Q: The target is a DUF2283 domain-containing protein from Pseudomonas aeruginosa.

Target sequence: MAVMGVVCGYHASLPRYAVRTDDGFAIVDVLVGELRIGDSVRGPLENNGMAVLINRTTGELVEVAVEAVHASQDAAESLLRRK

Starting antibody Fv, numbered sequentially along each chain: VH: QVQLVQSGAEVKKPGSSVKVSCKASGGDFDDTIIGWVRQAPGQGLEWVGSVSWSDGTPNYARKFQGRVTITADKSSNIAYMELTSLRFEDTAVYYCARQNDYVLLREEPSSDDDMEVWGQGTTVTVSS VL: QSALTQPPSASGSPGQSVTISCTGTYNDDAALDLVSWYQQHAGKVPKLMIFESKFRASGVPDRFSGSKSGNTASLTVSGLQAEDEADYYCSSRKQGKIIMVFGGGTKLTVL

The predicted pose of the binder on its target:
């Protein structure tokens, strides 16, 4: 099921991003493509694993590994900051 | 409350080395970056390099490659910057600065110490 | 020498607005990406004002705003006050890397 979200965080040196959705936060690692804070994205952010997102702000596809879904803000912060 | 306290002023001769320390306290530093920025008298800010607390990985400005070593000692919570083959133009105030190795936009501003924190600076004077 | 170009000075009268520009090069390390702005009063340590081109750091008044278009970032200070007199530096860092560069600085004078 496709989920809408907004990129709201990143790691300084890893290609890891936080995406805020209606059902909490997702943490993704970008494999191909780009995400920036404020970008609107759409894709399968309900389950961990490999996924392709549509970056609706840029119109580009972004390949990611979904590392967490439905996280609270505190959980997302913890996951985002860990190496 | 997060603090960075740097070692005291140094006077060095050309060709020697200096090692500046930056003691971190008052918070969790495992997920942070310690950056080093210098400012020569009357001049602007210049990035020297940084180190990740979590894995000790340094990064150096191209200008300083080969002359600088930046390290972090997790057991003592002290980061170091060592600059060798000192020249007169290395005379500057050297700052350490700590920032999170992540950014997360919050809906409500926080009064905690997520903000970037700077040490007080260490004056290094290179003089004959 | 500075990787990022800023005007060396700027000025305005109390209550006016001033905009300080920051232009990157097309060299890999000096192209603008993650842009921050710092304020430094004489004899003091720098203070982060703006990050990610447009977001204010905690406690920074909303009369400070930032923007970025292409390879140029701007800091706008509206409603100038005497305490805004300081040096202002832009910086840039690439996402996913911890290489950082500074602009040469702009001395802002409040007339």

A: Every structure and binding outcome here is a computed prediction, with no experiment behind it.

Q: Classify the design with H:D31N and H:Y102R as affinity-enhancing, affinity-reducing or neutral.

A: Strongly affinity-reducing by prediction, with no reliable binding pose. H: and L: mark the binder's heavy and light chains, and unprefixed residues are the target's. In the starting design, H:D31 in CDR-H1 forms a salt bridge with R81, while H:Y102 in CDR-H3 hydrogen-bonds to E77 and lies against L80 and R81. Removing an acid and adding a positive charge near R81 could both hurt.

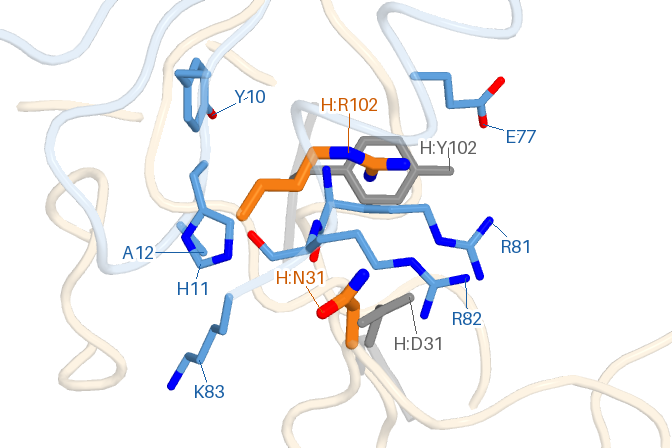
H:Y102R and H:D31N are laid onto the earlier pose near E77 and R81, with old side chains gray, new ones orange and target residues blue. Dashes in these pictures mark polar contacts in a single prediction; the text follows the consensus of the predictions, so the two can differ.

Q: Rate H:D55S, H:D101L and L:Q95V as a modification to binding.

A: Very harmful, most likely; the model cannot place this design with confidence. H:D55 in CDR-H2 normally pairs with K83, H:D101 makes a backbone hydrogen bond with A12, and L:Q95 in CDR-L3 hydrogen-bonds to Y17 and the H11 backbone. Serine lacks the charge and valine the polar amide, but the individual effects cannot be separated.

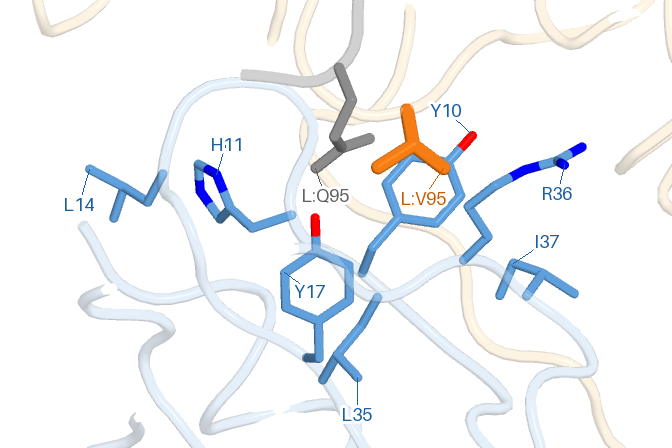
L:Q95V is shown with Y10, H11, Y17 and I37.

Q: Do H:D101Q and L:F55L cost us anything in binding?

A: Yes, much of the predicted binding is lost. H:Q101 keeps the A12 backbone bond and adds a hydrogen bond to H11, and L:K97 also bonds to A12. However, the leucine in CDR-L2 loses the contact L:F55 makes with I37. That lost hydrophobic contact, or the missing charge at H:101, may outweigh the new bonds.

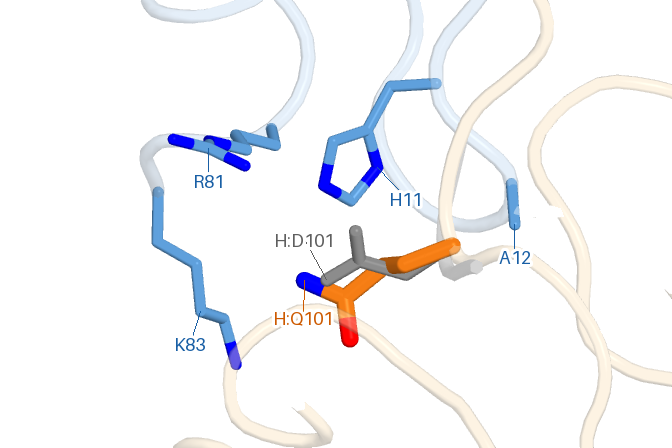
H:D101Q is shown with H11, A12, R81 and K83.

Q: Claim: the design with H:D101P and L:G96V binds better than the running best. Agree or disagree?

A: Disagree; it is predicted to bind far worse. Proline preserves the backbone bond from H:101 to A12. The one from L:G96 to A12 disappears, and the valine only grazes A12, S13, L14 and Y17. Both replacements restrict backbone freedom, which may strain these loops.

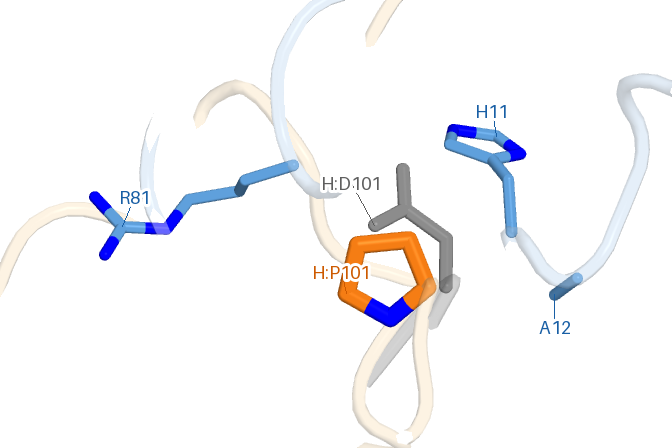
H:D101P is shown with H11, A12 and R81.

Q: How would you classify H:Y102W with L:Q95L?

A: Affinity-reducing, in the prediction. Tryptophan rests against H11, E77 and R81 but gives up the tyrosine's hydrogen bond to E77 and its L80 contact. Leucine trades the hydrogen bonds of L:Q95 for contact with I37. Nearby, L:E52 leaves Y10 and L:G96 loses its A12 bond, though H:L104 reaches F25. The added hydrophobic contact seems a poor exchange for those polar groups.

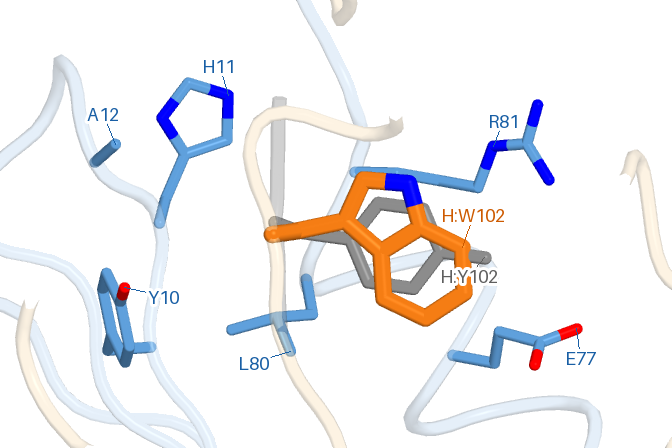
H:Y102W is shown with H11, E77, L80 and R81.

Q: How do H:S54H and H:D55Y rate?

A: Beneficial, most likely, and this design becomes the running best. In CDR-H2, histidine lies against K83, which serine only brushes, while tyrosine exchanges the K83 salt bridge for contact with S13. H:Y102 gains H11, H:L104 gains F25 and L:Q95 gains R36, although L:E52 and L:G96 again lose their bonds. The larger rings plausibly cover more of the target's loops.

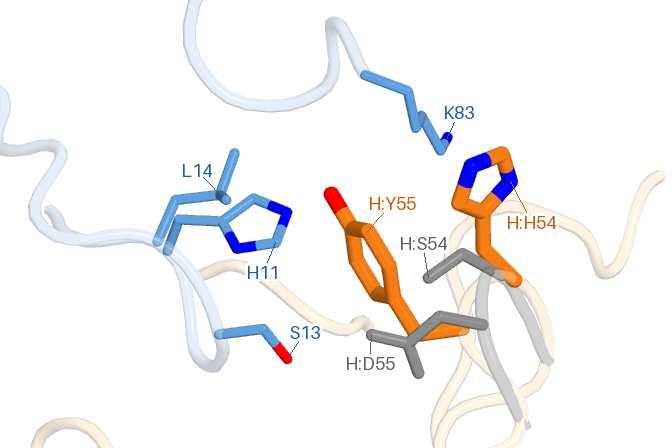
H:D55Y and H:S54H are shown near S13 and K83, with the old binder laid onto the new pose.

Q: Is there a binding cost to adding H:Q99A and H:V103F?

A: No, predicted binding improves, and both carry forward. Like valine, H:F103 pairs with the Y10 backbone and lies against that residue, but its longer, nonpolar side chain also reaches I37. H:Y55 gains H11 and L14, and L:I98 meets A12. In return, H:L105 leaves I37, L:L34 leaves Y10 and L:D33 loses its R36 salt bridge. The phenylalanine is the more visible explanation, but H:99, with no lasting target contact either way, could help shape CDR-H3.

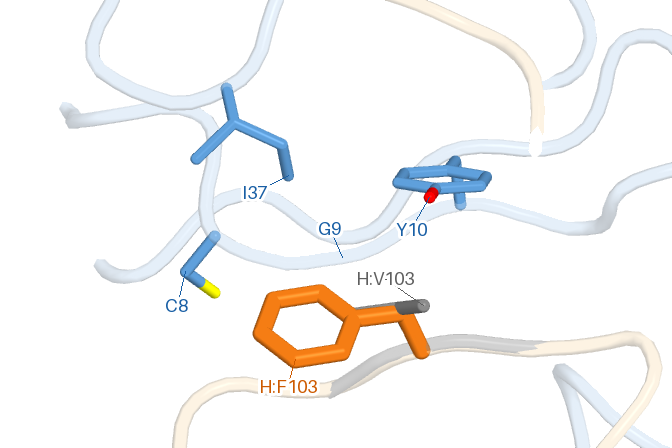
H:V103F is shown with C8, G9, Y10 and I37.

Q: Claim: H:D31E with H:L104R beats the running best. Do you agree?

A: No; the prediction is far worse, with no dependable pose. H:L104 sits among C8, F25, E77 and L80, a largely hydrophobic site likely to resist a buried charge. H:D31 by now bridges both R81 and K83, and glutamate keeps that charge but changes its reach. Arginine is the likelier problem, though it is not tested alone.

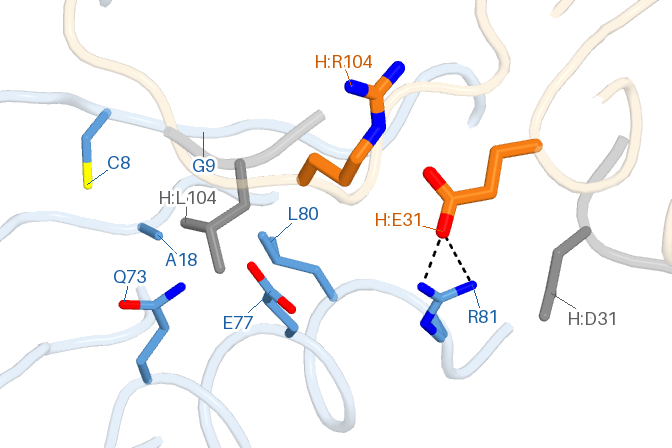
H:L104R and H:D31E are shown with C8, E77, L80 and R81.

Q: Is the design with H:D30S and H:D31L affinity-enhancing, affinity-reducing or neutral?

A: Sharply affinity-reducing, as modelled. H:D30 pairs with K83, and H:D31 with both R81 and K83. Serine makes no lasting contact, while leucine merely leans on R81. The target's basic C-terminal end appears to need negative charge from CDR-H1.

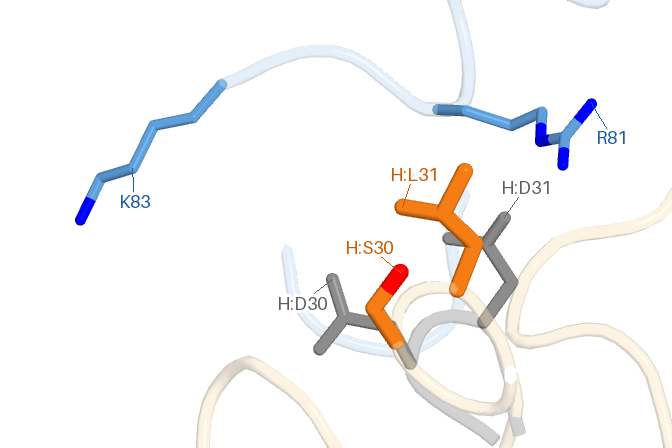
H:D31L and H:D30S are shown with R81 and K83.

Q: Rate the combination of H:H54D, L:A30G and L:L34A.

A: Harmful, most likely. Aspartate keeps the histidine's contact with K83 and even adds a salt bridge, while neither CDR-L1 position holds the target before or after. The contacts do not explain the decline. Perhaps K83 already has enough acidic partners, or the smaller residues loosen CDR-L1.

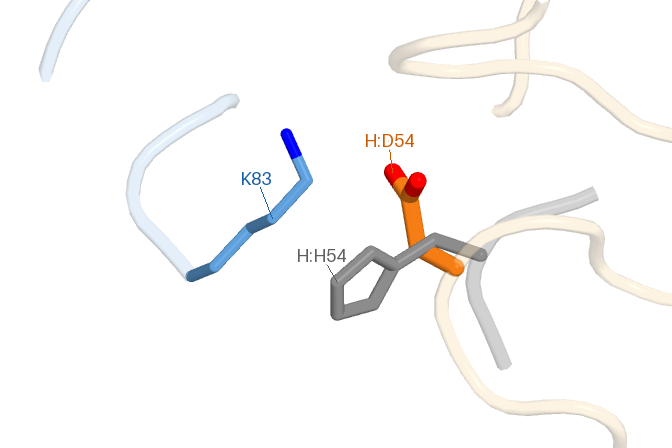
H:H54D is shown with K83.

Q: Do H:D101E, H:L105K and L:K97S cost any binding?

A: No, the design gains predicted binding and becomes the running best. Glutamate, one carbon longer than aspartate, keeps the A12 backbone bond, touches H11 and S13, and hydrogen-bonds to S13. H:K105 retains the leucine's backbone bond and contact with C8. L:S97 drops the lysine's backbone bond to Y10 and only skims A12. L:D33 regains R36, while H:Y55 and H:Y102 leave H11. The glutamate's reach may explain the gain, but credit belongs to the set.

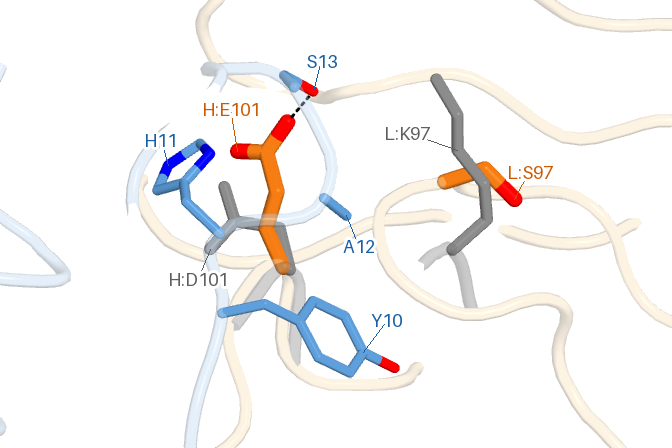
H:D101E and L:K97S are shown with Y10, H11, A12 and S13.

Q: Claim: H:S52M with L:D33N makes a better binder. Agree or disagree?

A: Disagree; predicted binding is much worse. Methionine settles against S13, which serine hardly reaches, but H:Y55 loses S13 and L14, perhaps through crowding. Neutral L:N33 gives up the R36 salt bridge. L:D28 takes over that pairing, H:E101 replaces the H:D30 bridge to K83, and L:Q95 bonds to the L35 backbone, yet these shifts apparently do not compensate.

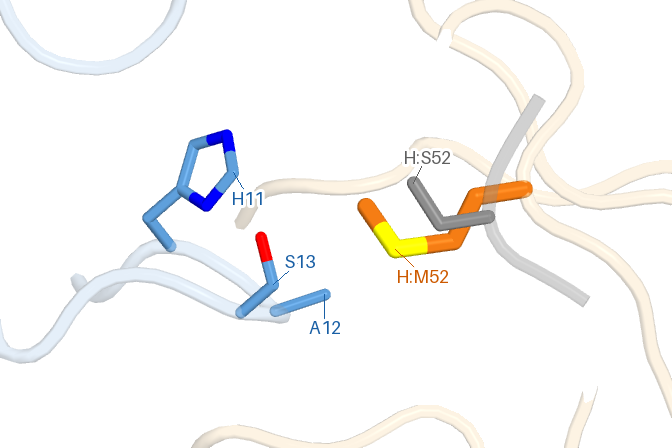
H:S52M is shown with H11, A12 and S13.

Q: Classify the design with H:L104A, H:R106T and H:E107R.

A: Predicted to be heavily affinity-reducing, and no trustworthy pose emerges. Alanine is too short to fill the leucine's hydrophobic site. Threonine cannot reproduce the salt bridge from H:R106 to E77 and may lose its Q73 contact, while H:E107, whose backbone bonds to Q73, has its charge reversed. Together they probably weaken the hold of CDR-H3 on the target's helix.

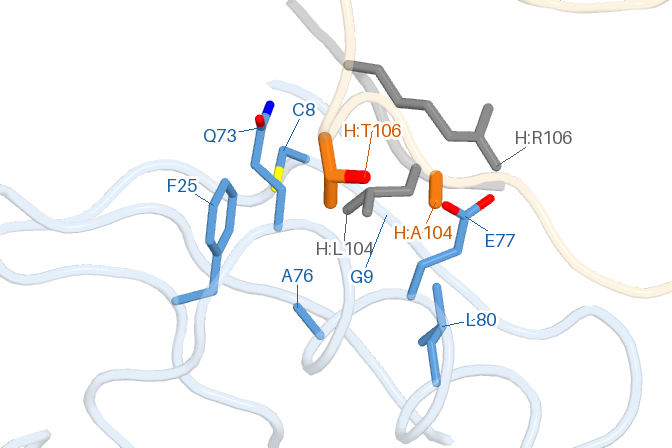
H:L104A and H:R106T are shown with F25, Q73, E77 and L80.

Q: What is your rating for H:E101T, H:F103L and H:L104I?

A: Very harmful, most likely. Threonine keeps the A12 bond and bonds to H11 but loses S13. H:L103 holds Y10 without reaching I37. Isoleucine keeps F25, E77 and L80 and adds G9 and A76, but loses the backbone-adjacent contact with C8, as does the side of H:K105. Although H:Y55 and H:Y102 regain H11, the result suggests that length and branching matter along this stretch.

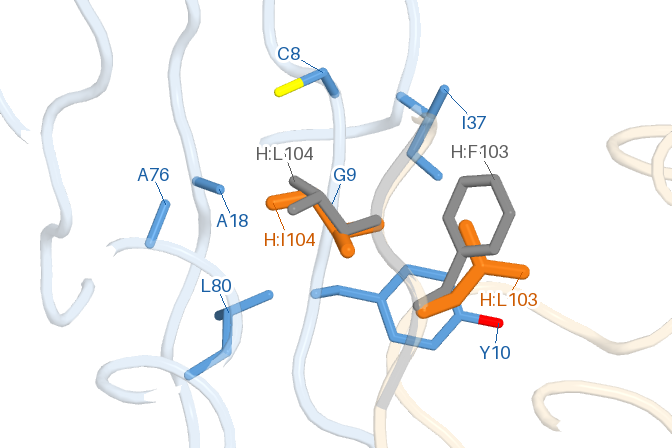
H:L104I and H:F103L are shown with C8, Y10, I37 and L80.

Q: Would H:S52D and H:R106Y cost us binding?

A: Yes, the predicted loss is large, and the pose becomes uncertain. Tyrosine cannot form the arginine's salt bridge with E77. Aspartate puts a charge where H:S52 just brushes S13, possibly too near H:E101, which also contacts S13. Either could contribute.

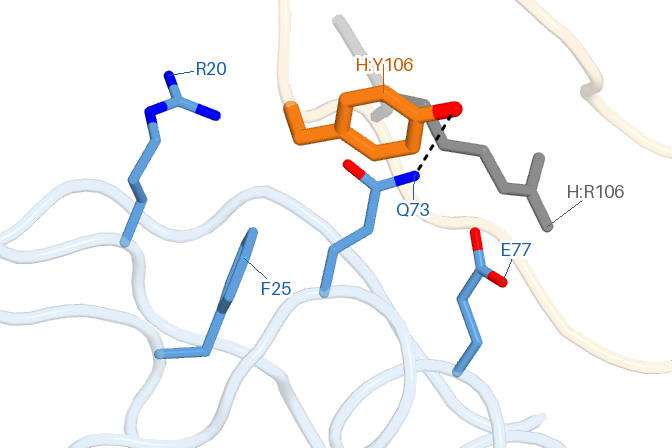
H:R106Y is shown with R20, F25, Q73 and E77.

Q: Claim: H:F103Y, H:R106Y and L:Q95P improve on the running best. Agree?

A: Disagree; the design is expected to bind worse. H:Y103 keeps the phenylalanine's contacts. H:Y106 stays against Q73 but offers E77 a hydrogen bond in place of a salt bridge. Proline keeps only Y10, losing the glutamine's R36 and I37 contacts and its bond to the I37 backbone. The H:D30 bridge and H:E107 bond also go, despite new contacts with H11, A76 and Y10. Weaker polar anchoring is a plausible cause. Since a pose survives here, H:R106Y need not abolish it.

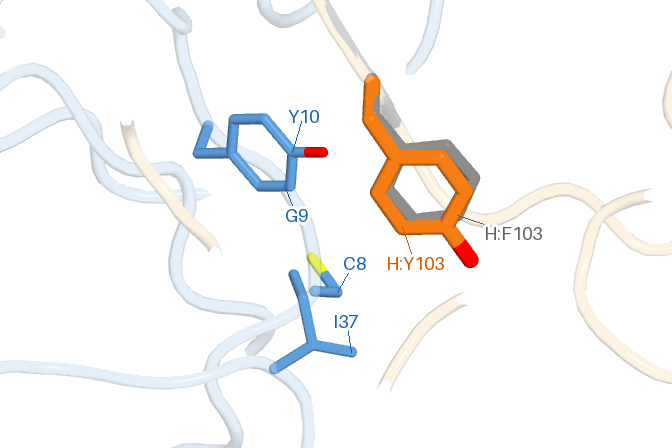
H:F103Y is shown with C8, G9, Y10 and I37.

Q: How do you classify H:E101K with H:L104A?

A: Strongly affinity-reducing by prediction, with no convincing placement. Lysine reverses the charge of the glutamate that meets H11 and S13, and alanine would leave a gap beside C8, F25 and L80. Both designs containing H:L104A lose their pose, though each carries other replacements.

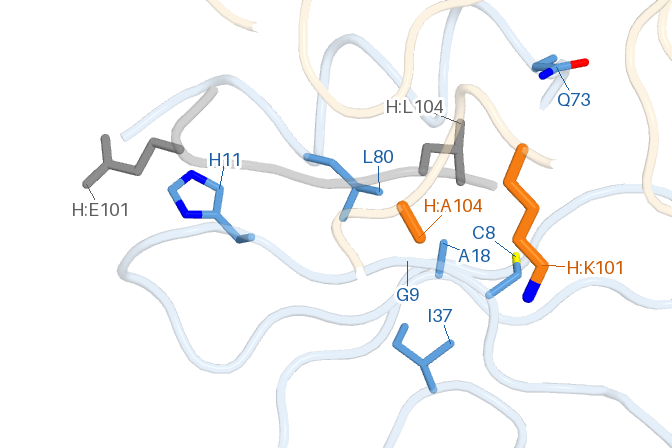
H:L104A and H:E101K are shown with C8, H11 and L80.

Q: Rate H:E101Y together with H:F103L.

A: Very harmful, most likely, and the binding arrangement is unresolved. Tyrosine puts a bulky, neutral ring where glutamate bonds to S13, and leucine probably falls short of I37, as it does alongside H:E101T. That design keeps a pose, which casts some suspicion on the tyrosine.

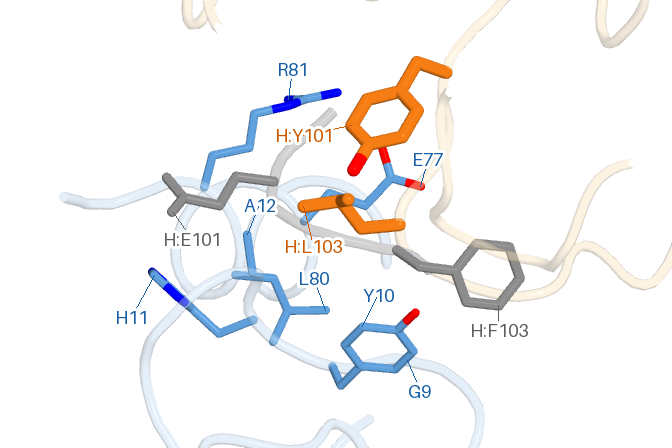
H:F103L and H:E101Y are shown with Y10, H11 and A12.

Q: Which design is best overall?

A: The one carrying H:S54H, H:D55Y, H:Q99A, H:D101E, H:V103F, H:L105K and L:K97S. It has a confidently modelled interface and is predicted to bind far better than the start.

Its sequence is: VH: QVQLVQSGAEVKKPGSSVKVSCKASGGDFDDTIIGWVRQAPGQGLEWVGSVSWHYGTPNYARKFQGRVTITADKSSNIAYMELTSLRFEDTAVYYCARANEYFLKREEPSSDDDMEVWGQGTTVTVSS VL: QSALTQPPSASGSPGQSVTISCTGTYNDDAALDLVSWYQQHAGKVPKLMIFESKFRASGVPDRFSGSKSGNTASLTVSGLQAEDEADYYCSSRKQGSIIMVFGGGTKLTVL

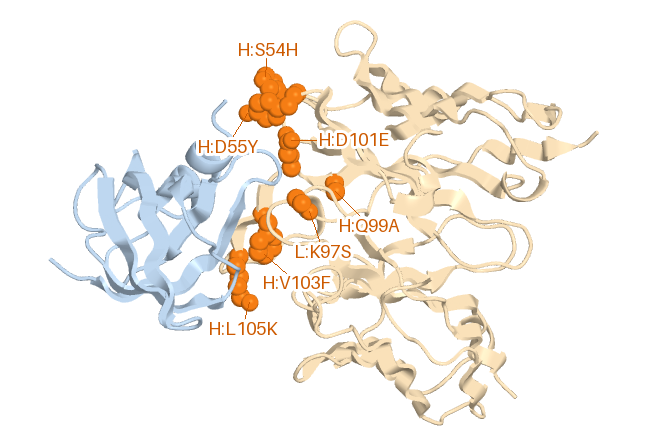
The final complex shows the target in pale blue, the binder in pale orange and side chains that differ from the start as orange spheres.

Q: What does this target want from a binder?

A: The predictions favor a CDR-H3 that runs along the target's strand, with backbone bonds from H:101, H:103 and H:105 to A12, Y10 and C8. They favor glutamate at H:101 reaching S13, an aromatic ring at H:103 spanning Y10 and I37, and leucine at H:104 against C8, F25 and L80. On the helix, E77 takes a hydrogen bond from H:Y102 and a salt bridge from H:R106.

Around that core, they favor acids at H:30 and H:31 for R81 and K83, and rings at H:54 and H:55 against K83, S13 and L14. The light chain supplies L:D33 for R36, L:R93 for a hydrogen bond to Y10, and L:Q95 for the I37 backbone.

They disfavor stripping the CDR-H1 acids, shrinking or charging H:104, enlarging H:52, and giving up the polar groups at H:102, H:106 or L:95. An extra salt bridge or hydrogen bond does not guarantee a gain. Because the replacements all come in groups, each single-position preference remains an inference.